# Computational notebook: a nanobody against an SprT-like domain-containing protein from Nostocales

Target, SprT-like domain-containing protein (Nostocales), numbered from 1 along the chain shown: MNLKTLQQSCQKWQQILKLMDWDVSVKVVSSEEIDDAEGLVTWDLGKKVADIKIAKPEEYSTDAMRPHNIEHTLVHELLHLHFAPFNVKAGLKATSQEQAINAIAEALVNLKKQR

Starting nanobody, also numbered straight along its chain: DVQLVESGGGLVQAGGSLRVSCAASGRTFSINAMGWFRQAPGKEREFVAAISLLSDRTYYADSVKGRFTISRDSAKNTVYLQMNSLKPEDTAVYYCAALLQRPGFEIDDESYYDYWGQGTQVTVSS

Backbone model:
Amino acid sequence: MNLKTLQQSCQKWQQILKLMDWDVSVKVVSSEEIDDAEGLVTWDLGKKVADIKIAKPEEYSTDAMRPHNIEHTLVHELLHLHFAPFNVKAGLKATSQEQAINAIAEALVNLKKQR
Amino acid sequence: DVQLVESGGGLVQAGGSLRVSCAASGRTFSINAMGWFRQAPGKEREFVAAISLLSDRTYYADSVKGRFTISRDSAKNTVYLQMNSLKPEDTAVYYCAALLQRPGFEIDDESYYDYWGQGTQVTVSS
């Protein structure tokens, strides 16, 4: 879990996801820092700048219904940047957006592994 | 809970330099960015500079670019604003502010900053 390797993976996924206009920084943090989430993205949409925090994989919830890894979490957080202009904050729309992002991230990571 | 304490303000001649500091304490890992805002008498508070604590990216208002430098010392949870080539129009109360982690924000919009210091007066005489 080398910081340089994570940042390189982030840049590669930005190319795949067509997010090259975003300036993204990524760091691994204690899950406690992000309220026991697996990842968190924050952004300034006007400046196209984003910061991604990813929890250490060993701190992921034992109740997870399927294994997640750093790459899946990274892709999930990057996908939020495509949805940022829609400003979805709560309710069914937010739940549906989160479910769609998770499904797309899983599909993309699995397809990359097959190559 | 985050507390911010500014220091280093004072009186300086035009063309001079001054450095103001902001020390953060409490739950500091929750801070995404720290910034400086200033308010001159009778005017709206305005953005001066900010630094992202994750990436160390810096941001400046156009009026201070090239003259002011924001930096930090992560070991001391302290942010600095080095102000060079000071002008009388830089006279203001300078406020330190902290932006907590959140999905969307605008680094130069004060409404996104959650914690504020008491302010330190900077006076530039002609």
């Amino acid at each position: 879990m080398n910081l340089k390797t994570l940042q390189q993976s982030c840049q590669k996924w930005q190319q795949i996801l067509k997010l090259m206009d975003w300036d993204v920084s990524v760091k691994v943090v204690s899950s406690e820092e992000i309220d026991d989430a697996e990842g968190l993205v924050t952004w300034d949409l006007g400046k196209k700048v984003a910061d991604i925090k990813i929890a250490k994989p060993e701190e992921y919830s034992t109740d997870a219904m399927r294994p997640h890894n750093i790459e899946h979490t990274l892709v999930h957080e990057l996908l939020h940047l495509h949805f940022a202009p829609f400003n979805v904050k709560a309710g069914l729309k937010a739940t549906s957006q989160e479910q769609a992002i998770n499904a797309i991230a899983e599909a993309l990571v699995n397809l990359k592994k097959q190559r | 809970d985050v507390q911010l304490v500014e220091s280093g303000g004072g009186l300086v001649q035009a063309g001079g330099s001054l450095r103001v500091s902001c020390a953060a304490s409490g739950r500091t890992f929750s801070i995404n960015a720290m910034g400086w805002f200033r308010q001159a008498p009778g005017k709206e508070r305005e953005f001066v500079a900010a630094i992202s604590l994750l990436s160390d990216r810096t941001y400046y208002a156009d009026s201070v670019k090239g003259r002011f430098t924001i930096s930090r010392d992560s070991a001391k949870n302290t942010v600095y604003l080095q102000m060079n080539s000071l002008k009388p129009e830089d006279t203001a109360v300078y406020y330190c502010a902290a932006l907590l982690q959140r999905p969307g924000f605008e680094i130069d919009d004060e409404s996104y900053y959650d914690y504020w210091g008491q302010g330190t007066q900077v006076t530039v005489s002609s």

Every structure and every binding outcome below was computed by a model; none was measured in a laboratory.

## Trial 1: Y59F/F105Y

Predicted affinity was higher than for the starting design, so both mutations were carried forward. Position 59 is in CDR2, where the tyrosine lay against the target's K47; the phenylalanine kept that contact. Position 105 is in CDR3. Its side chain packed against the target's T42, W43 and D44, while its backbone paired with the backbone of W43, and all of this survived the change to tyrosine. Elsewhere, the binder's R27 lost its salt bridge with the target's D35. The added hydroxyl at 105 may suit the polar T42 and D44 nearby, but the contacts barely changed and the trial does not separate the two mutations.

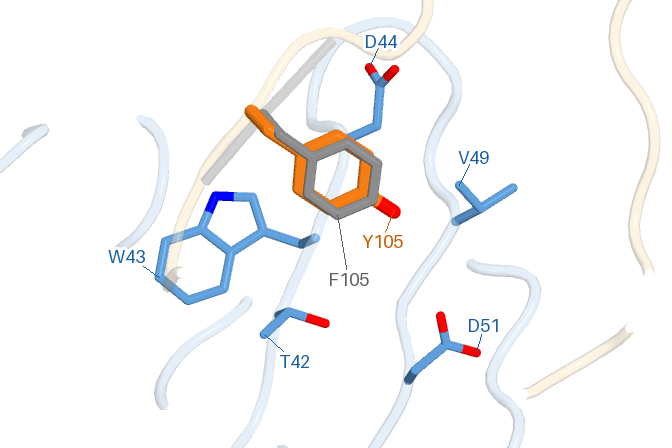
Close-up of F105Y, with the old side chain in gray, the new one in orange and the target's T42, W43, D44, V49 and D51 in blue. In every panel, a dashed line is a polar contact in that particular model; some don't hold up in repeat predictions, and the text doesn't count them.

## Trial 2: Q101L/R102T

Computed binding went down, and the running best stayed as it was. Both residues are in CDR3. Q101 had packed against the target's L40 and hydrogen-bonded to K53; L101 kept the first contact and lost the second. R102 had only brushed V41, T42 and W43, and T102 was left with a light touch on T42. A likely reason is that leucine, being nonpolar, cannot replace glutamine's hydrogen bond to K53, though R102T may have contributed.

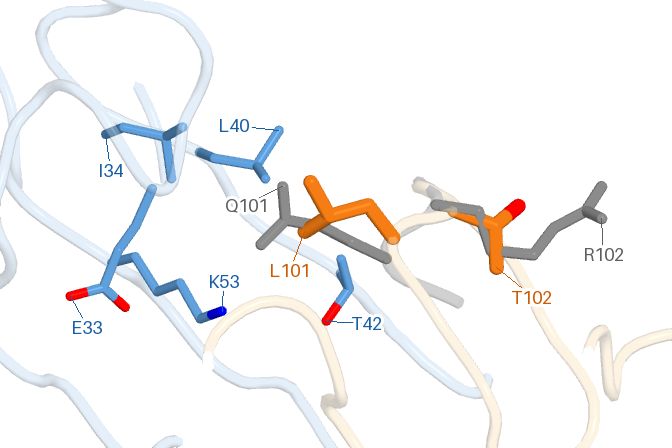
Close-up of Q101L and R102T, with the target's E33, I34, L40, T42 and K53.

## Trial 3: F29L/F59I

Predicted affinity was far lower, and neither mutation was kept. In the running best, F29 in CDR1 packed against the target's E33, and F59 in CDR2 packed against K47. For the double mutant, the model gave no pose that could be trusted, so there are no new contacts to compare. Both mutations swap an aromatic ring for a smaller aliphatic side chain. Losing the ring beside K47 may have hurt, but the trial cannot say which position mattered more.

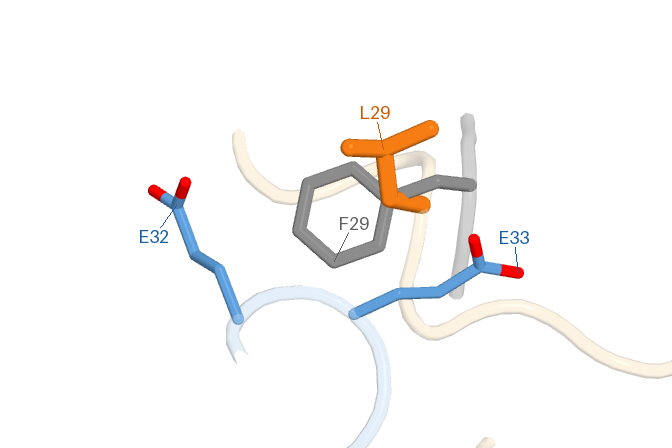
Close-up of F29L, with the target's E32 and E33.

## Trial 4: P103Y/Y105F

Computed binding dropped sharply, leaving the running best in place. P103, in CDR3, had packed against the target's W43 and paired with it backbone to backbone. Y103 did both and also reached L40. At 105, phenylalanine returned with the same packing on T42, W43 and D44 and the same backbone pairing with W43. On paper the interface lost nothing, so the contacts do not explain the fall.

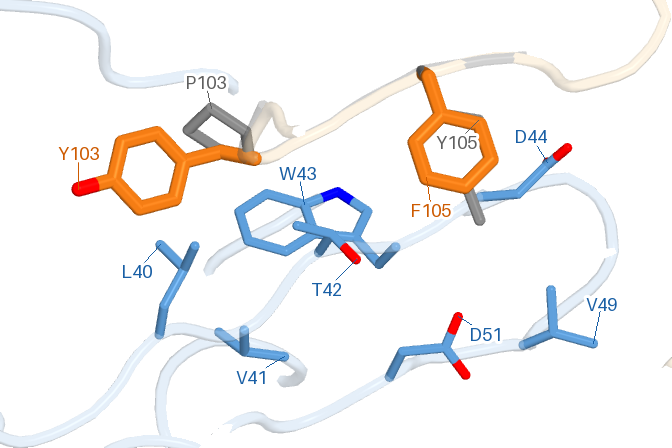
Close-up of P103Y and Y105F, with the target's L40, V41, T42, W43, D44, V49 and D51.

## Trial 5: Q101N/I107L

The prediction was again much weaker, and the running best was unchanged. N101 still packed against the target's L40 and hydrogen-bonded to K53, and its side chain also bonded to the backbone of E33. Further along CDR3, I107 had used its backbone to hydrogen-bond to D44 and its side chain to pack against K47; L107 kept only the backbone bond. Small gains appeared elsewhere: F29 reached E32, L54 reached S25 and F59 reached V49. The missing packing on K47 may be part of the cause, but it looks too small to account for so large a drop.

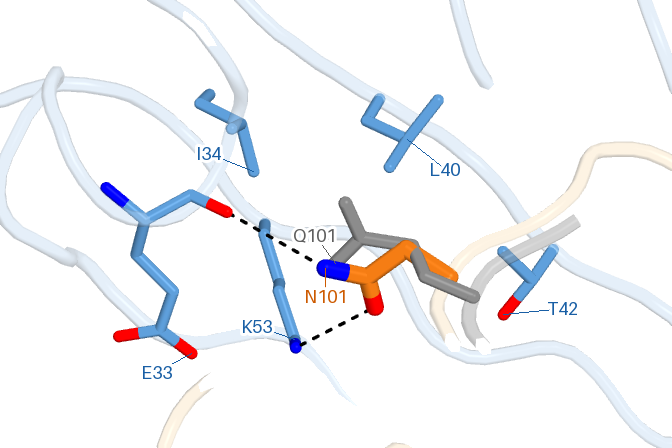
Close-up of Q101N, with the target's E33, I34, L40, T42 and K53.

## Trial 6: R27S/S52A

Predicted affinity was about the same, and the running best was retained. R27 in CDR1 had only grazed the target's D35, and S27 made no lasting contact. S52 in CDR2 had hydrogen-bonded to D51, whereas A52, with no hydroxyl, merely brushed it. That bond may therefore count for little in the computed binding, unless the two mutations offset each other.

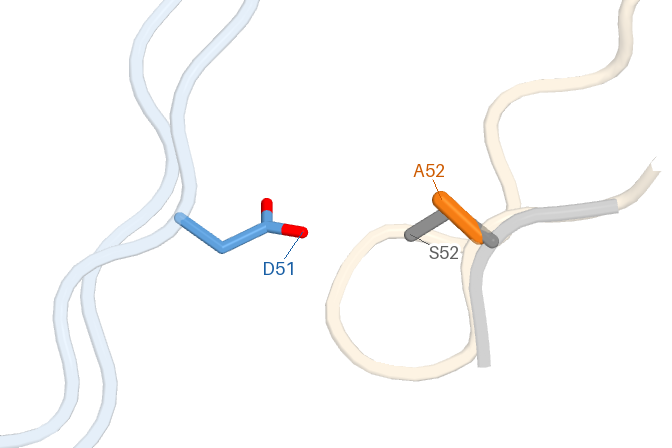
Close-up of S52A, with the target's D51.

## Trial 7: F29R/F59M

Computed binding was far lower, so the running best stood. The two positions had packed against the target's E33 (F29) and K47 (F59). No reliable pose came out for the mutant, so what R29 and M59 would touch is unknown. Arginine could in principle have suited the acidic E33, yet the pair failed in the model. The loss of the aromatic ring at 59 is a possible reason, though not an isolated one.

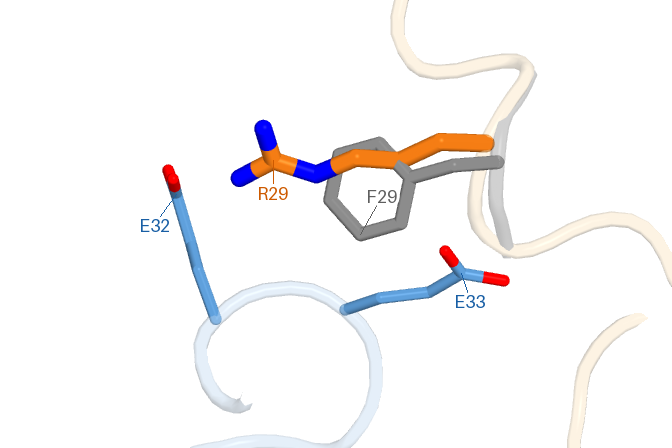
Close-up of F29R, the variant laid onto the earlier design's pose, with the target's E32 and E33.

## Trial 8: N32Y/Q101P/E106R

The predicted affinity fell a long way, and none of the three mutations was adopted. N32 in CDR1 had packed against the target's T42 and hydrogen-bonded to it. In CDR3, Q101 had held L40 and K53, while E106 came only slightly near D44. The mutant had no dependable pose, so its contacts cannot be read. Proline has no side-chain group with which to replace glutamine's hydrogen bond, which may have contributed, but three changes at once leave the cause open.

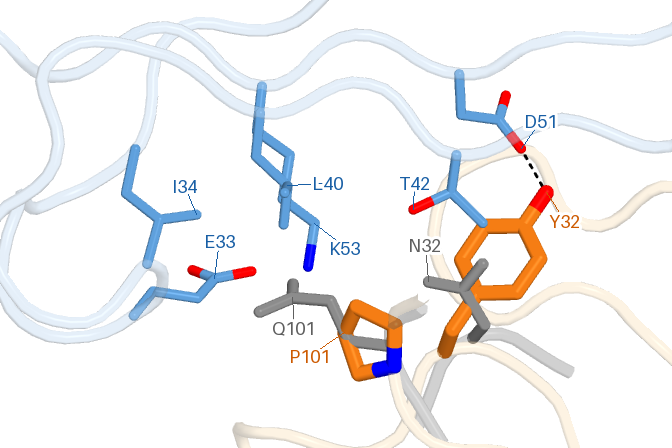
Close-up of N32Y and Q101P, with the target's E33, I34, L40, T42, D51 and K53.

## Trial 9: G104M/I107L

Computed binding went down, and the running best remained. G104 in CDR3 had hardly met the target's W43; M104 packed against it. L107 kept the backbone hydrogen bond to D44 but, once more, not the packing on K47. N32 also exchanged its hydrogen bond to T42 for one to K53. The extra contact with W43 did not bring a better prediction, and the lost packing on K47 is one plausible reason.

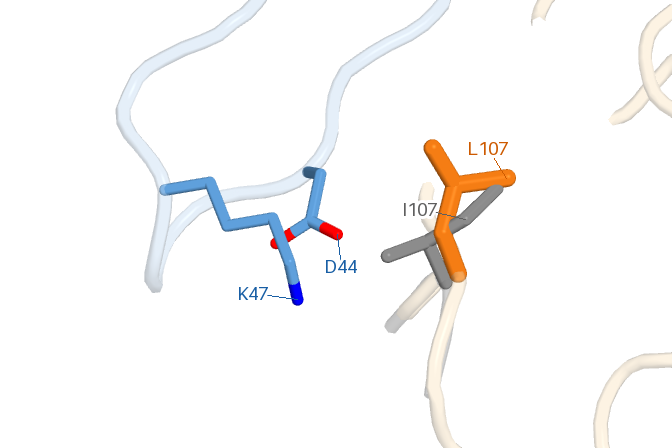
Close-up of I107L, with the target's D44 and K47.

## Trial 10: L54V/E106D

The prediction hardly moved, so the running best was left alone. L54 in CDR2 had packed against the target's K27, D51 and K53, with a backbone hydrogen bond to K27. V54 kept the packing and lost that bond. D106 placed its negative charge close to the target's D44, also negative, while N32 gained a hydrogen bond to K53. Valine is also nonpolar, which may be why the packing at 54 held.

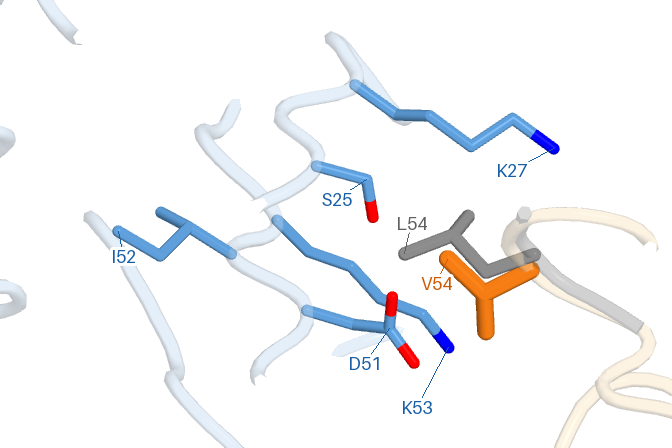
Close-up of L54V, with the target's S25, K27, D51, I52 and K53.

## Trial 11: N32Q/P103D/G104F

Predicted affinity was lower, and the running best did not change. Q32 matched N32, packing against the target's T42 and hydrogen-bonding to it. D103 kept both the packing and the backbone pairing with W43, and F104 added packing on W43 where glycine had offered little. With every listed contact kept and one gained, the contacts leave the decline unexplained.

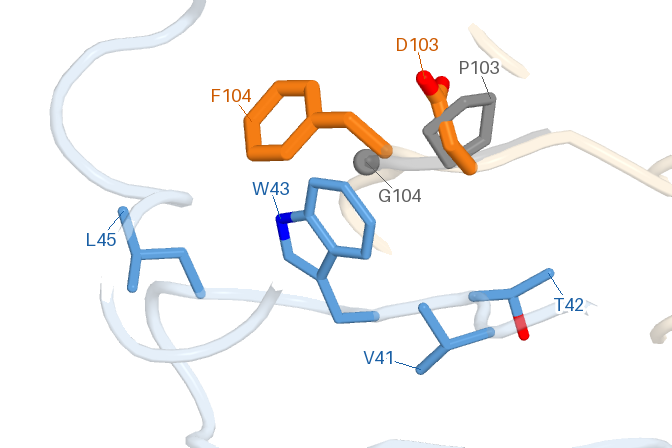
Close-up of P103D and G104F, with the target's V41, T42, W43 and L45.

## Trial 12: F29S/L53G

Computed binding went up, and this pair became part of the running best. S29 gave up the packing against the target's E33 and only skimmed E33 and K53. In CDR2, L53 had made no lasting contact, and G53 came just within reach of D51. The neighboring L54 now also packed against S25 and V26, and its backbone hydrogen-bonded to D51, while N32 lost its hydrogen bond to T42. The better-placed L54 may explain the gain, but credit cannot be divided between the two mutations.

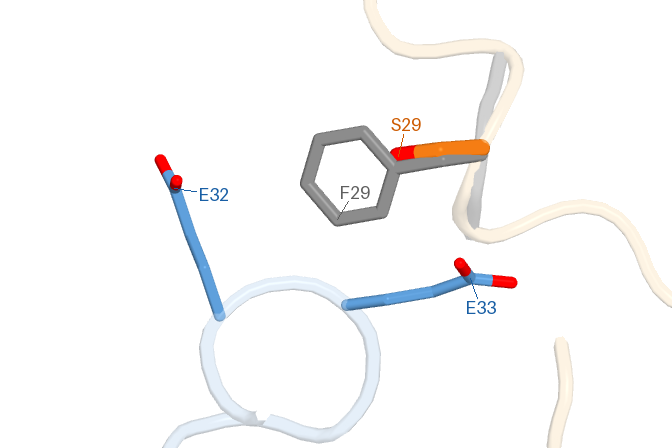
Close-up of F29S, with the target's E32 and E33.

## Trial 13: R27Q/S29Y/E106I

Predicted affinity was higher again, and all three mutations joined the running best. Y29 packed against the target's E33, and its backbone hydrogen-bonded to K53, where S29 had made only slight contact. Q27 had no steady partner, much as R27 had only grazed D35. I106 stayed at the edge of D44, now without glutamate's negative charge. The salt bridge between the binder's D108 and the target's K47 was lost. The firmer contacts at Y29 may have helped, though the trial does not isolate them.

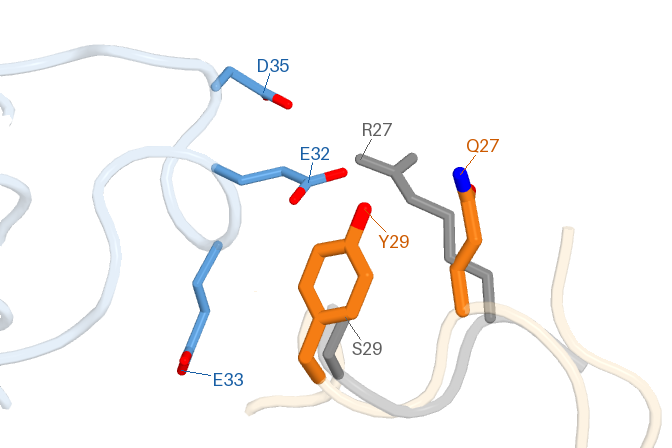
Close-up of R27Q and S29Y, with the target's E32, E33 and D35.

## Trial 14: S55Y/R57E

Computed binding fell steeply, and the running best was kept. Both residues are in CDR2. S55 had hydrogen-bonded to the target's S25, and R57 had packed against D23 and V49 while forming a salt bridge with D23. No trustworthy pose emerged for the mutant. Glutamate would set a negative charge against the negative D23, a likely reason for the failure, although S55Y could also have done harm.

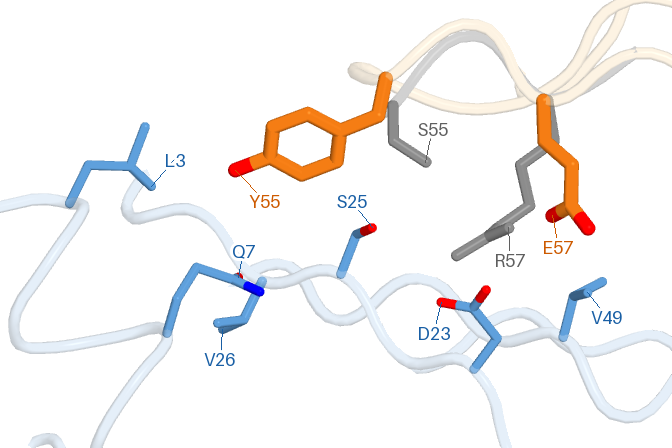
Close-up of S55Y and R57E, the variant laid onto the earlier design's pose, with the target's L3, Q7, D23, S25, V26 and V49.

## Trial 15: L54I/Q101Y

Predicted affinity was lower, and the running best stayed put. I54 reproduced L54's packing against the target's S25, V26, K27 and D51, along with its backbone hydrogen bond to D51. Y101 packed against L40, T42 and K53 but lost glutamine's hydrogen bonds to K53 and the backbone of E33. D108 regained its salt bridge with K47, while Y29 lost its backbone bond to K53 and N32 its packing on T42. The lost hydrogen bonds at 101 are the likeliest reason.

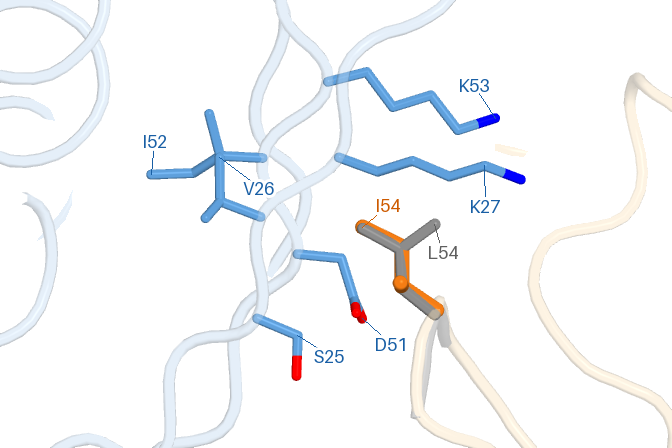
Close-up of L54I, with the target's S25, V26, K27, D51, I52 and K53.

## The final design

The overall best is the design from trial 13, which carries R27Q, F29Y, L53G, Y59F, F105Y and E106I relative to the start. Its predicted affinity is far higher than the starting design's, and the model is confident in its interface.

Final nanobody: DVQLVESGGGLVQAGGSLRVSCAASGQTYSINAMGWFRQAPGKEREFVAAISGLSDRTFYADSVKGRFTISRDSAKNTVYLQMNSLKPEDTAVYYCAALLQRPGYIIDDESYYDYWGQGTQVTVSS

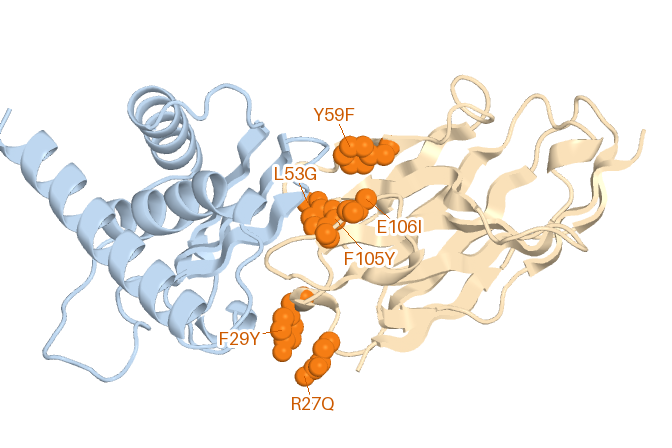
The whole final complex, with the target in pale blue, the binder in pale orange and the side chains that differ from the start as orange spheres.

## What this target wants from a binder

The predictions favor a CDR3 that runs along the target's L40 to K47 stretch. At 101 they favor glutamine, which packs on L40 and hydrogen-bonds to K53 and the backbone of E33. Leucine, asparagine, proline and tyrosine all came out lower, always with other mutations alongside, and asparagine did so with those contacts intact. Proline at 103 and an aromatic residue at 105 sit on W43, and tyrosine is the choice at 105 in the best design. Isoleucine at 107 covers K47; leucine lost that contact in both of its trials. Bulk at 104 gained contact with W43 but no predicted benefit.

In CDR2, arginine at 57 suits the acidic D23, and an acid there is best avoided. Position 59 favors an aromatic ring over K47, since both trials that removed it failed, though position 29 changed each time. Position 54 wants a nonpolar side chain, with leucine or valine predicted to serve about equally well in the earlier background. Serine at 55 bonds to S25, and its replacement was tested only beside R57E.

In CDR1, asparagine at 32 meets T42, and neither tyrosine nor glutamine improved the prediction in combination. Tyrosine at 29 is favored in the final background, but serine was also accepted on the way there, so that preference is less certain. Positions 27 and 52 appear tolerant. At 106, near the acidic D44, the best design has an uncharged isoleucine, though its own share of the gain is unknown.